The target was the nickel uptake substrate-specific transmembrane region from Calycomorphotria hydatis, possibly a single domain of that protein.

Target sequence: MILAHSIVCLSAISGCSQQETFLVVPVSGKVLLDGKPLSNMTVYFNPKEFVEEDSVVAGWPSSGTTDEEGKYVLMVARKGGGRGAMPGTHRVTITDNTVDVDKPSRVPERQLQGLEFVVPPDGTESADFFLTSKK

Starting minibinder sequence: MKFDIEIYENENGVLLLDSGDLAIAIYKGPPGSNEYFMYLYDEIKNKMTVVSKKLDKPISKEKLREIAIKALEEAAEKYIEELKKQ

Modelled complex:
Amino acid sequence: MILAHSIVCLSAISGCSQQETFLVVPVSGKVLLDGKPLSNMTVYFNPKEFVEEDSVVAGWPSSGTTDEEGKYVLMVARKGGGRGAMPGTHRVTITDNTVDVDKPSRVPERQLQGLEFVVPPDGTESADFFLTSKK
Amino acid sequence: MKFDIEIYENENGVLLLDSGDLAIAIYKGPPGSNEYFMYLYDEIKNKMTVVSKKLDKPISKEKLREIAIKALEEAAEKYIEELKKQ
């Protein structure tokens, strides 16, 4: 009788079927325009961690859309992904979902790009973006 | 290996494609930018490829889907070609 099967089963839970390669922590915050809540904005967090040659830091983007109080909660942009984002530095972009053919963005476009945020190891509820209507 | 592609749009407008060992997340940049951002994950190689590209026309959801499907199919074809060389 091979008792190694029992031991292998107990330790094999970390085996090849582990599909989640991304550690995430809870992240939420607000988007404000001139101090007032800004709804219907989608916030994208793109991991900006160290990249060496053609290898990409193991990471996946997260996104969340602000409600009427300007609050958003990040969700991993992956099927079956949970709430949160990877710890570390992210490049952040924000999309104003109210833009249409004759409706310009409520925010100068330059403010919706080039943003950064460092996600702390335990997450945060204060990933806030304070935007201004000044051009 | 199967190349059945599951396609799903999440609540934040990100298109998600999954074909077993390959996964894509793709979304449009800010309005007026004509940009898209695509993340292609190869689970066998544990490698992620990030693409940011600007087109000369506004990007429809249909175009975004076409881009993602094509990228996933090309990755699968390269994978098959590599197996033939072994």
């Amino acid at each position: 009788m091979i008792l190694a099967h029992s031991i292998v089963c107990l330790s094999a839970i970390s085996g090849c079927s582990q599909q989640e390669t991304f550690l995430v922590v809870p992240v939420s915050g607000k988007v404000l325009l001139d101090g007032k809540p800004l709804s219907n904005m989608t916030v994208y967090f793109n991991p900006k961690e160290f990249v060496e040659e053609d290898s990409v830091v193991a990471g996946w983007p997260s996104s969340g859309t602000t409600d009427e109080e300007g609050k958003y909660v990040l969700m991993v942009a992956r099927k079956g992904g949970g709430r949160g984002a990877m710890p570390g530095t992210h490049r952040v972009t924000i999309t104003d979902n109210t833009v249409d053919v004759d409706k310009p963005s409520r925010v100068p476009e330059r403010q919706l790009q080039g943003l950064e945020f460092v996600v702390p190891p335990d997450g945060t509820e204060s990933a806030d973006f304070f935007l201004t209507s000044k051009k | 290996m199967k190349f059945d592609i599951e396609i799903y749009e999440n609540e934040n407008g990100v298109l998600l494609l999954d074909s077993g060992d390959l996964a894509i997340a793709i979304y449009k940049g800010p309005p007026g930018s004509n940009e898209y951002f695509m993340y292609l994950y190869d689970e066998i190689k544990n490698k992620m490829t990030v693409v940011s590209k600007k087109l000369d026309k506004p990007i429809s959801k249909e175009k975004l889907r076409e881009i993602a499907i094509k990228a996933l199919e090309e990755a699968a074809e390269k994978y098959i070609e590599e197996l033939k060389k072994q």

All complexes were modelled, and the binding outcomes drawn from them are predictions rather than measurements.

With P30V, the binder was predicted to rank far below the template (the best design at each stage, here the starting sequence). Pro30, in a binder loop, had rested against the target's Gln113. The mutant could not be placed reliably, but valine, which lacks proline's ring and branches near the backbone, may have distorted the loop.

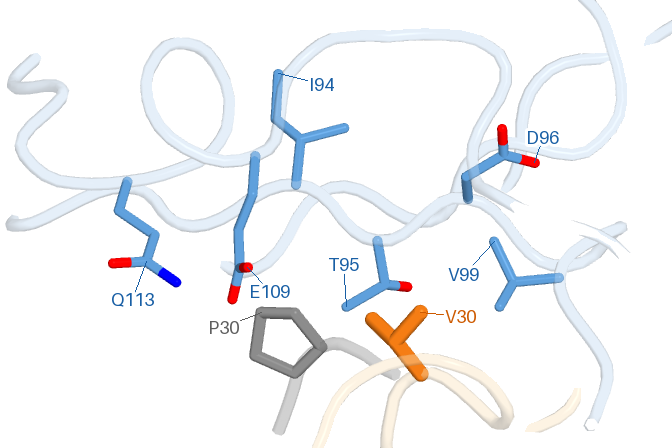
P30V near the target's Thr95, Val99 and Gln113, with the old side chain gray, the new one orange and target residues blue. The close-ups each come from a single predicted structure, whose polar contacts are dashed; the text goes by what most predictions agree on, which may be fewer bonds.

Y27R and P31H together gave a likely poorer binder than the template. Tyr27, on the binder's third strand, had lain against the target's Tyr44 and hydrogen-bonded to Asn46, while Pro31, in the following loop, had met Thr95 and Val99. Both new side chains were more polar and perhaps less suited to these uncharged patches, although the pose was uncertain and their effects could not be separated.

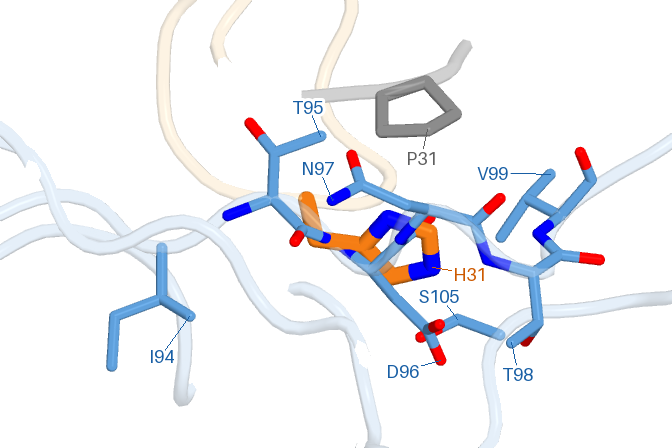
P31H laid onto the earlier pose, near the target's Thr95, Asn97 and Val99.

Against the template, L16F likely lost on binding. Leu16, on the binder's second strand, had packed against the target's Ala77 and Arg78. No dependable pose emerged, but because phenylalanine is also hydrophobic, its larger, rigid ring was the probable difficulty.

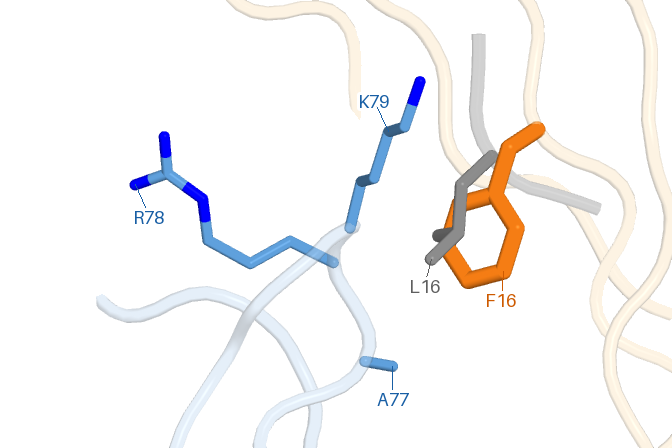
L16F beside the target's Ala77, Arg78 and Lys79.

The mutant combining E35K and E43F sharply reduced predicted binding. Glu35, on the binder's fourth strand, had only grazed the target's Gln113, whereas Glu43, in a loop, had formed a salt bridge with Arg78. Phenylalanine cannot supply that pairing, which offered a plausible explanation, though neither replacement was tested alone and the mutant's placement was unresolved.

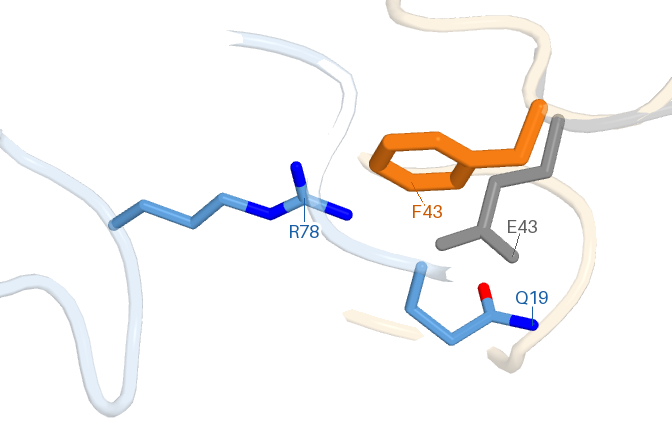
E43F laid onto the earlier pose, near the target's Gln19 and Arg78.

With E11R, the binder likely ranked below the template. Glu11, in the loop after the binder's first strand, had made only marginal contact with the target's Thr65 and Met75. The replacement reversed its charge and left the pose in doubt, an effect those faint contacts did not explain.

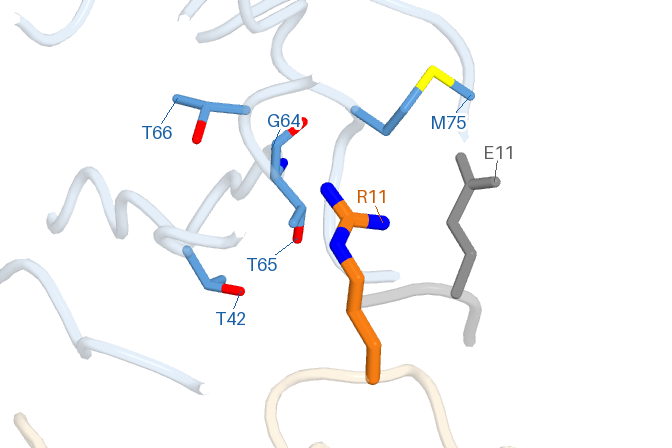
E11R laid onto the earlier pose, near the target's Thr65 and Met75.

N12V produced a binder expected to be weaker than the template. The binder's loop residue Asn12 had nestled against the target's Thr42, Ser63 and Gly64, making a backbone hydrogen bond to Tyr44 and further hydrogen bonds to the side chains and backbone of Ser63 and Thr65. Valine has no polar side-chain group and presumably could not sustain this network; no reliable arrangement was found for it.

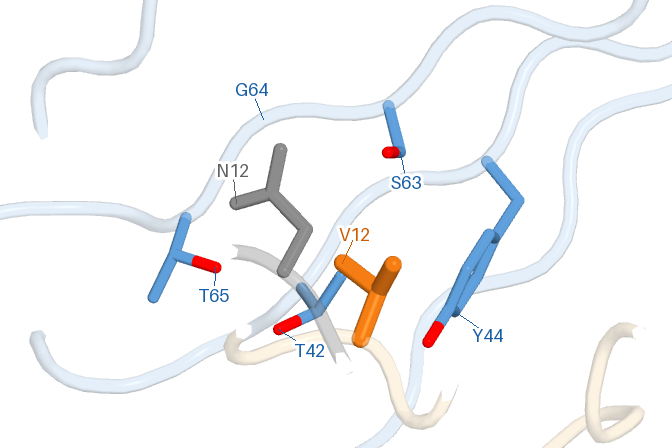
N12V laid onto the earlier pose, among the target's Thr42, Tyr44, Ser63, Gly64 and Thr65.

A25D lost heavily to the template in predicted binding. Ala25, on the binder's third strand, had set its methyl group against the target's Trp60. The mutant's position was uncertain, but aspartate would probably have brought both bulk and a poorly solvated charge to a close hydrophobic contact.

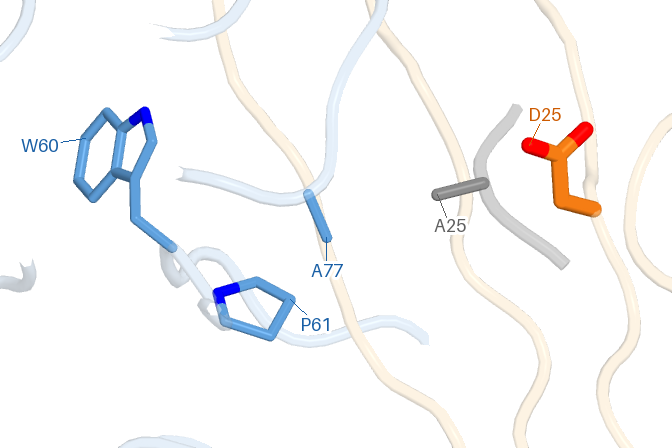
A25D near the target's Trp60, Pro61 and Ala77.

Y39E greatly weakened modelled binding. Tyr39, on the binder's fourth strand, had hydrogen-bonded to the target's Asn46 and packed against Asn46, Trp60 and Pro61. Glutamate can accept hydrogen bonds but offers no aromatic face, which may explain the loss, although no trustworthy complex was obtained.

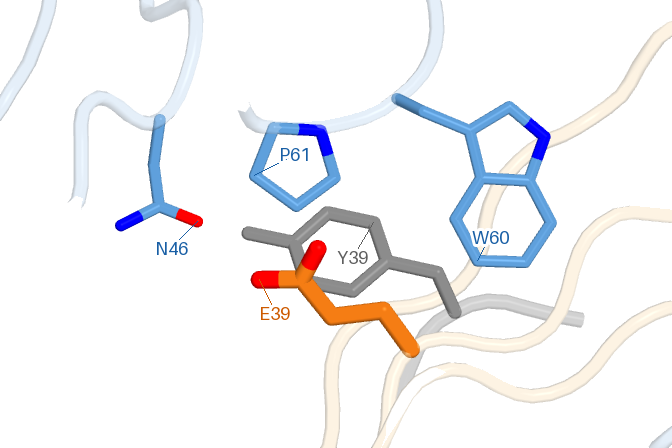
Y39E near the target's Asn46, Trp60 and Pro61.

With L16E, the binder was predicted to fall below the template, and its pose was again unresolved. An acid might have seemed suited to the target's nearby Arg78 and Lys79. Taken with L16F, however, the result suggested that the contact with Ala77 and Arg78 depended on an aliphatic side chain of about leucine's size.

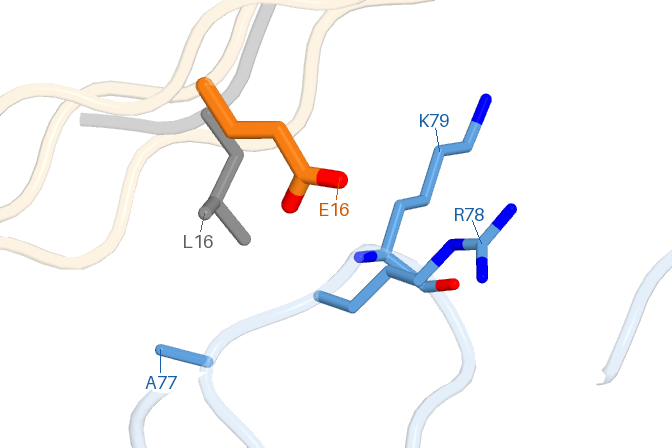
L16E laid onto the earlier pose, beside the target's Ala77, Arg78 and Lys79.

V14L with G29A gave what was likely a much poorer binder than the template. Val14, on the binder's second strand, had packed against the target's Tyr44 and Ala77, and the loop residue Gly29 had just brushed Thr95. Each replacement added bulk and might have crowded its surroundings, but with no settled pose or single mutants, neither could be held responsible.

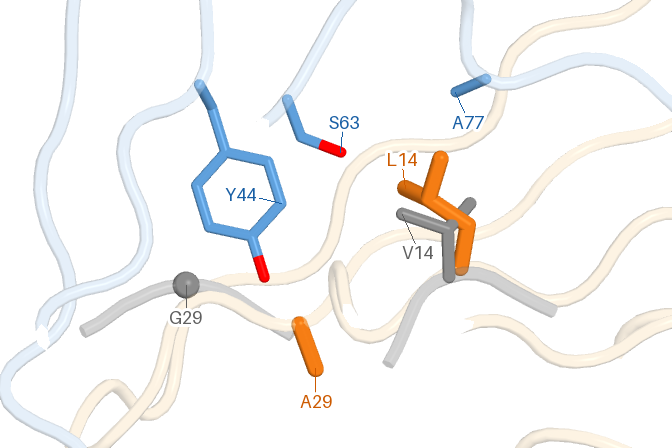
V14L and G29A laid onto the earlier pose, with the target's Tyr44, Ser63 and Ala77.

Against the template, E11L was computed to lose on binding. Leucine might have complemented the target's Met75, which the binder's Glu11 had scarcely reached, yet the mutant could not be positioned with confidence. Since arginine had also fared worse, the acidic group perhaps mattered in a way the contacts did not reveal.

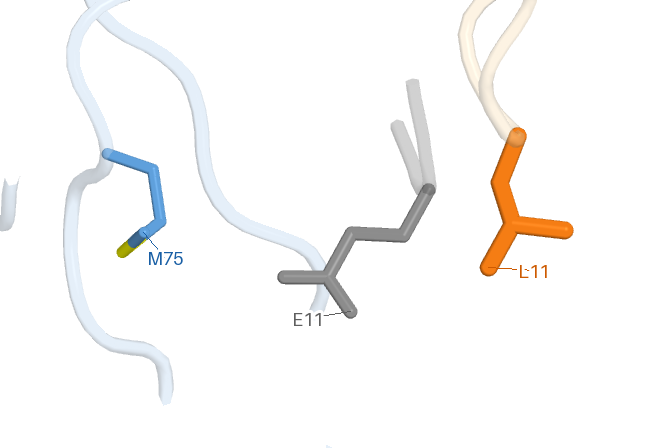
E11L laid onto the earlier pose, beside the target's Met75.

M48I improved predicted binding and became the new template. On the binder's fifth strand, Ile48 packed against the target's Phe22, Gly59 and Trp60, just as methionine had. Elsewhere, the binder's Tyr41 gained contact with Phe22, while Val14 lost contact with Ala77. Isoleucine is less flexible and favors strands, so it may have presented a firmer hydrophobic surface to the same partners.

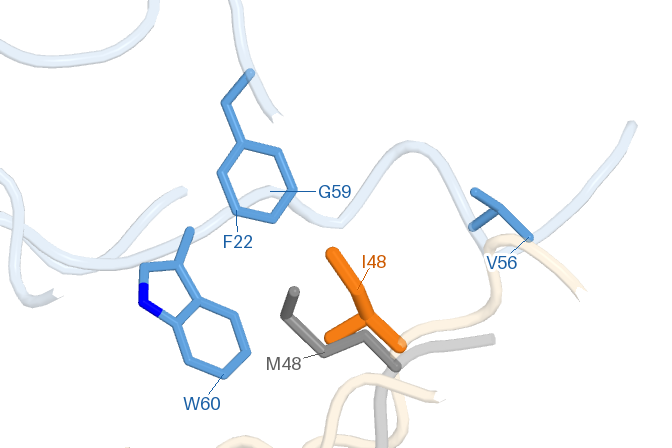
M48I against the target's Phe22, Gly59 and Trp60.

With L16F made on this template, the binder likely ranked far lower. Leu16 had still been resting on the target's Ala77 and Arg78, and phenylalanine once more yielded no credible pose. The repetition strengthened the inference that an aromatic ring fitted this site badly.

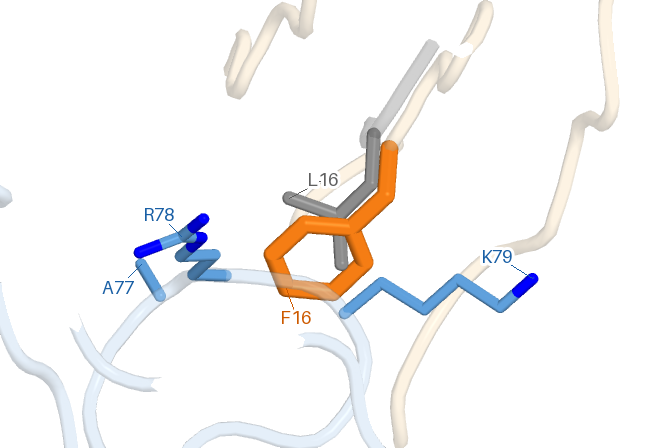
L16F in the Ile48 background, beside the target's Ala77, Arg78 and Lys79.

V50R gave a likely better binder than the template and was carried forward. Val50, also on the binder's fifth strand, had hardly reached the target's Ala58, whereas the longer arginine formed a salt bridge with Glu49. It also approached the like-charged Arg91 of the target, and the binder's Tyr39 ceased to pack against Asn46. The new charge pair may have outweighed these costs.

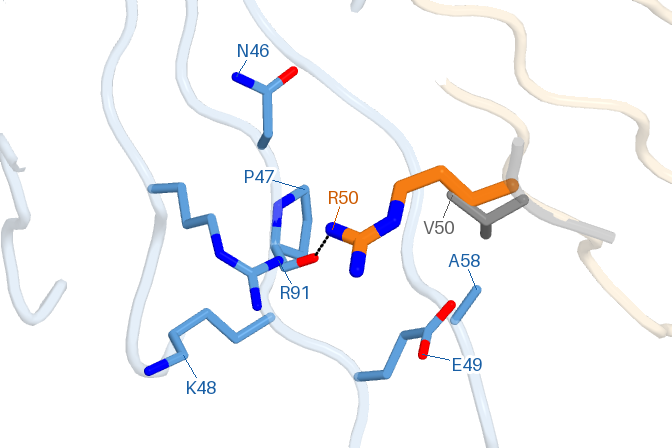
V50R near the target's Glu49, Ala58 and Arg91.

Against the template, G29F lost by a wide margin in predicted binding. The binder's Gly29 had lain at the fringe of the target's Thr95, but Phe29 packed against Val51 and Val56, with the binder in a different pose. The original arrangement perhaps had no room for the ring, or required glycine's backbone freedom. This would also fit the earlier mutant containing G29A.

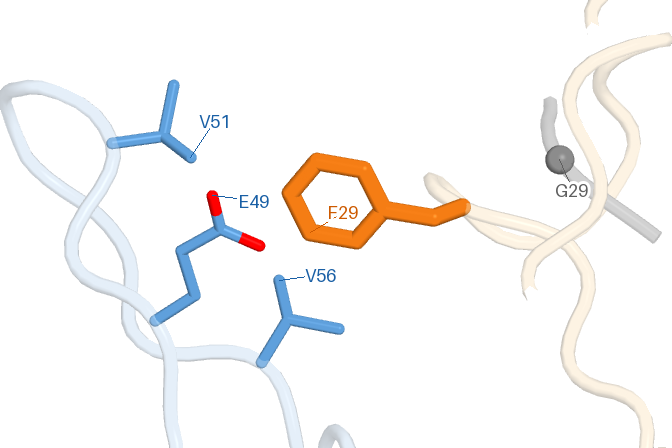
G29F near the target's Glu49, Val51 and Val56, with the old binder laid onto the new pose.

The pair D18Q and P30G enhanced predicted binding and was retained. Asp18, on the binder's second strand, had formed a salt bridge with the target's Arg78, which Gln18 only skimmed. Pro30, by then resting on the target's Thr93, gave way to a glycine in faint contact with Thr95. The binder's Pro31 exchanged Thr95 for Asn97, and Asn12 lost its backbone hydrogen bond to Tyr44. These mostly diminished contacts did not explain the gain. Glycine may have let the loop settle where valine could not, but neither replacement could be credited alone.

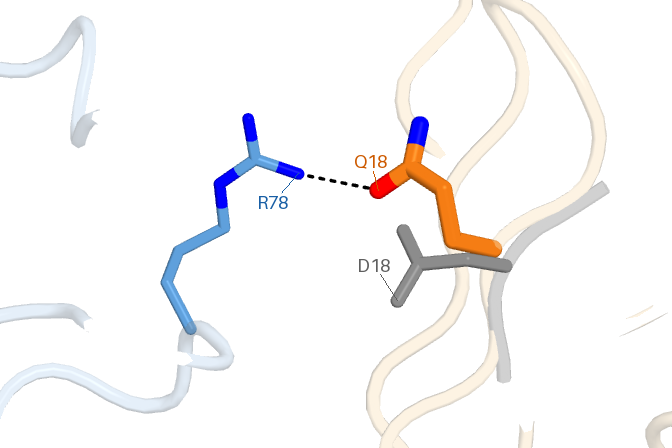
D18Q beside the target's Arg78.

This mutant was the best design overall. Carrying D18Q, P30G, M48I and V50R, it had a confidently modelled interface and was predicted to bind far better than the starting design.

Final sequence: MKFDIEIYENENGVLLLQSGDLAIAIYKGGPGSNEYFMYLYDEIKNKITRVSKKLDKPISKEKLREIAIKALEEAAEKYIEELKKQ

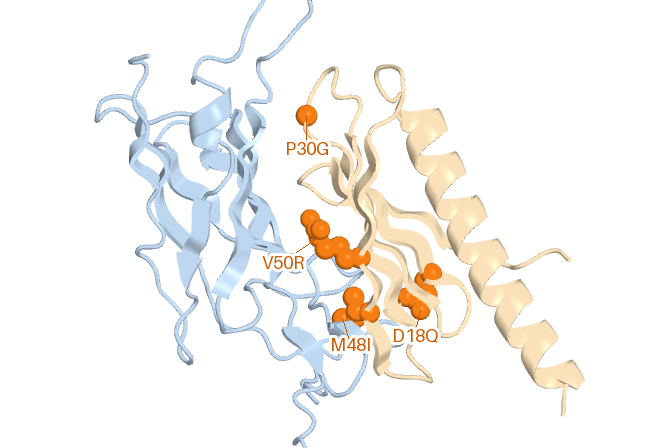
The final complex, with the target pale blue, the binder pale orange and the side chains that differ from the start as orange spheres.

Taken together, the predictions favored hydrophobic coverage of the target's Trp60 and its neighbors Phe22, Gly59 and Pro61. The binder supplied this through a small Ala25, aromatic Tyr39 and Tyr41, and a branched Ile48. They also favored side chains able to hydrogen-bond at the adjoining polar sites: Tyr27 and Tyr39 for the target's Asn46, and Asn12 for Ser63 and Thr65.

Along the target's Ala77, Arg78 and Lys79, the preferred arrangement was the binder's aliphatic Leu16 accompanied by acids, with Glu43 pairing with Arg78 and the untested Glu6 with Lys79. An acid at binder position 18 appeared dispensable, at least alongside Gly30. Glutamate was preferred at position 11, and arginine over valine at 50, although the salt bridge to the target's Glu49 was absent from the final model while the proximity to Arg91 persisted.

In the binder loop facing the target's Thr95, Asn97 and Val99, the best modelled combination was Gly29, Gly30 and Pro31. The predictions argued against phenylalanine at 29 or valine at 30, an aromatic or acidic residue at 16, a nonpolar replacement for Asn12, and acids at 25 or 39, where the binder met the target's Trp60.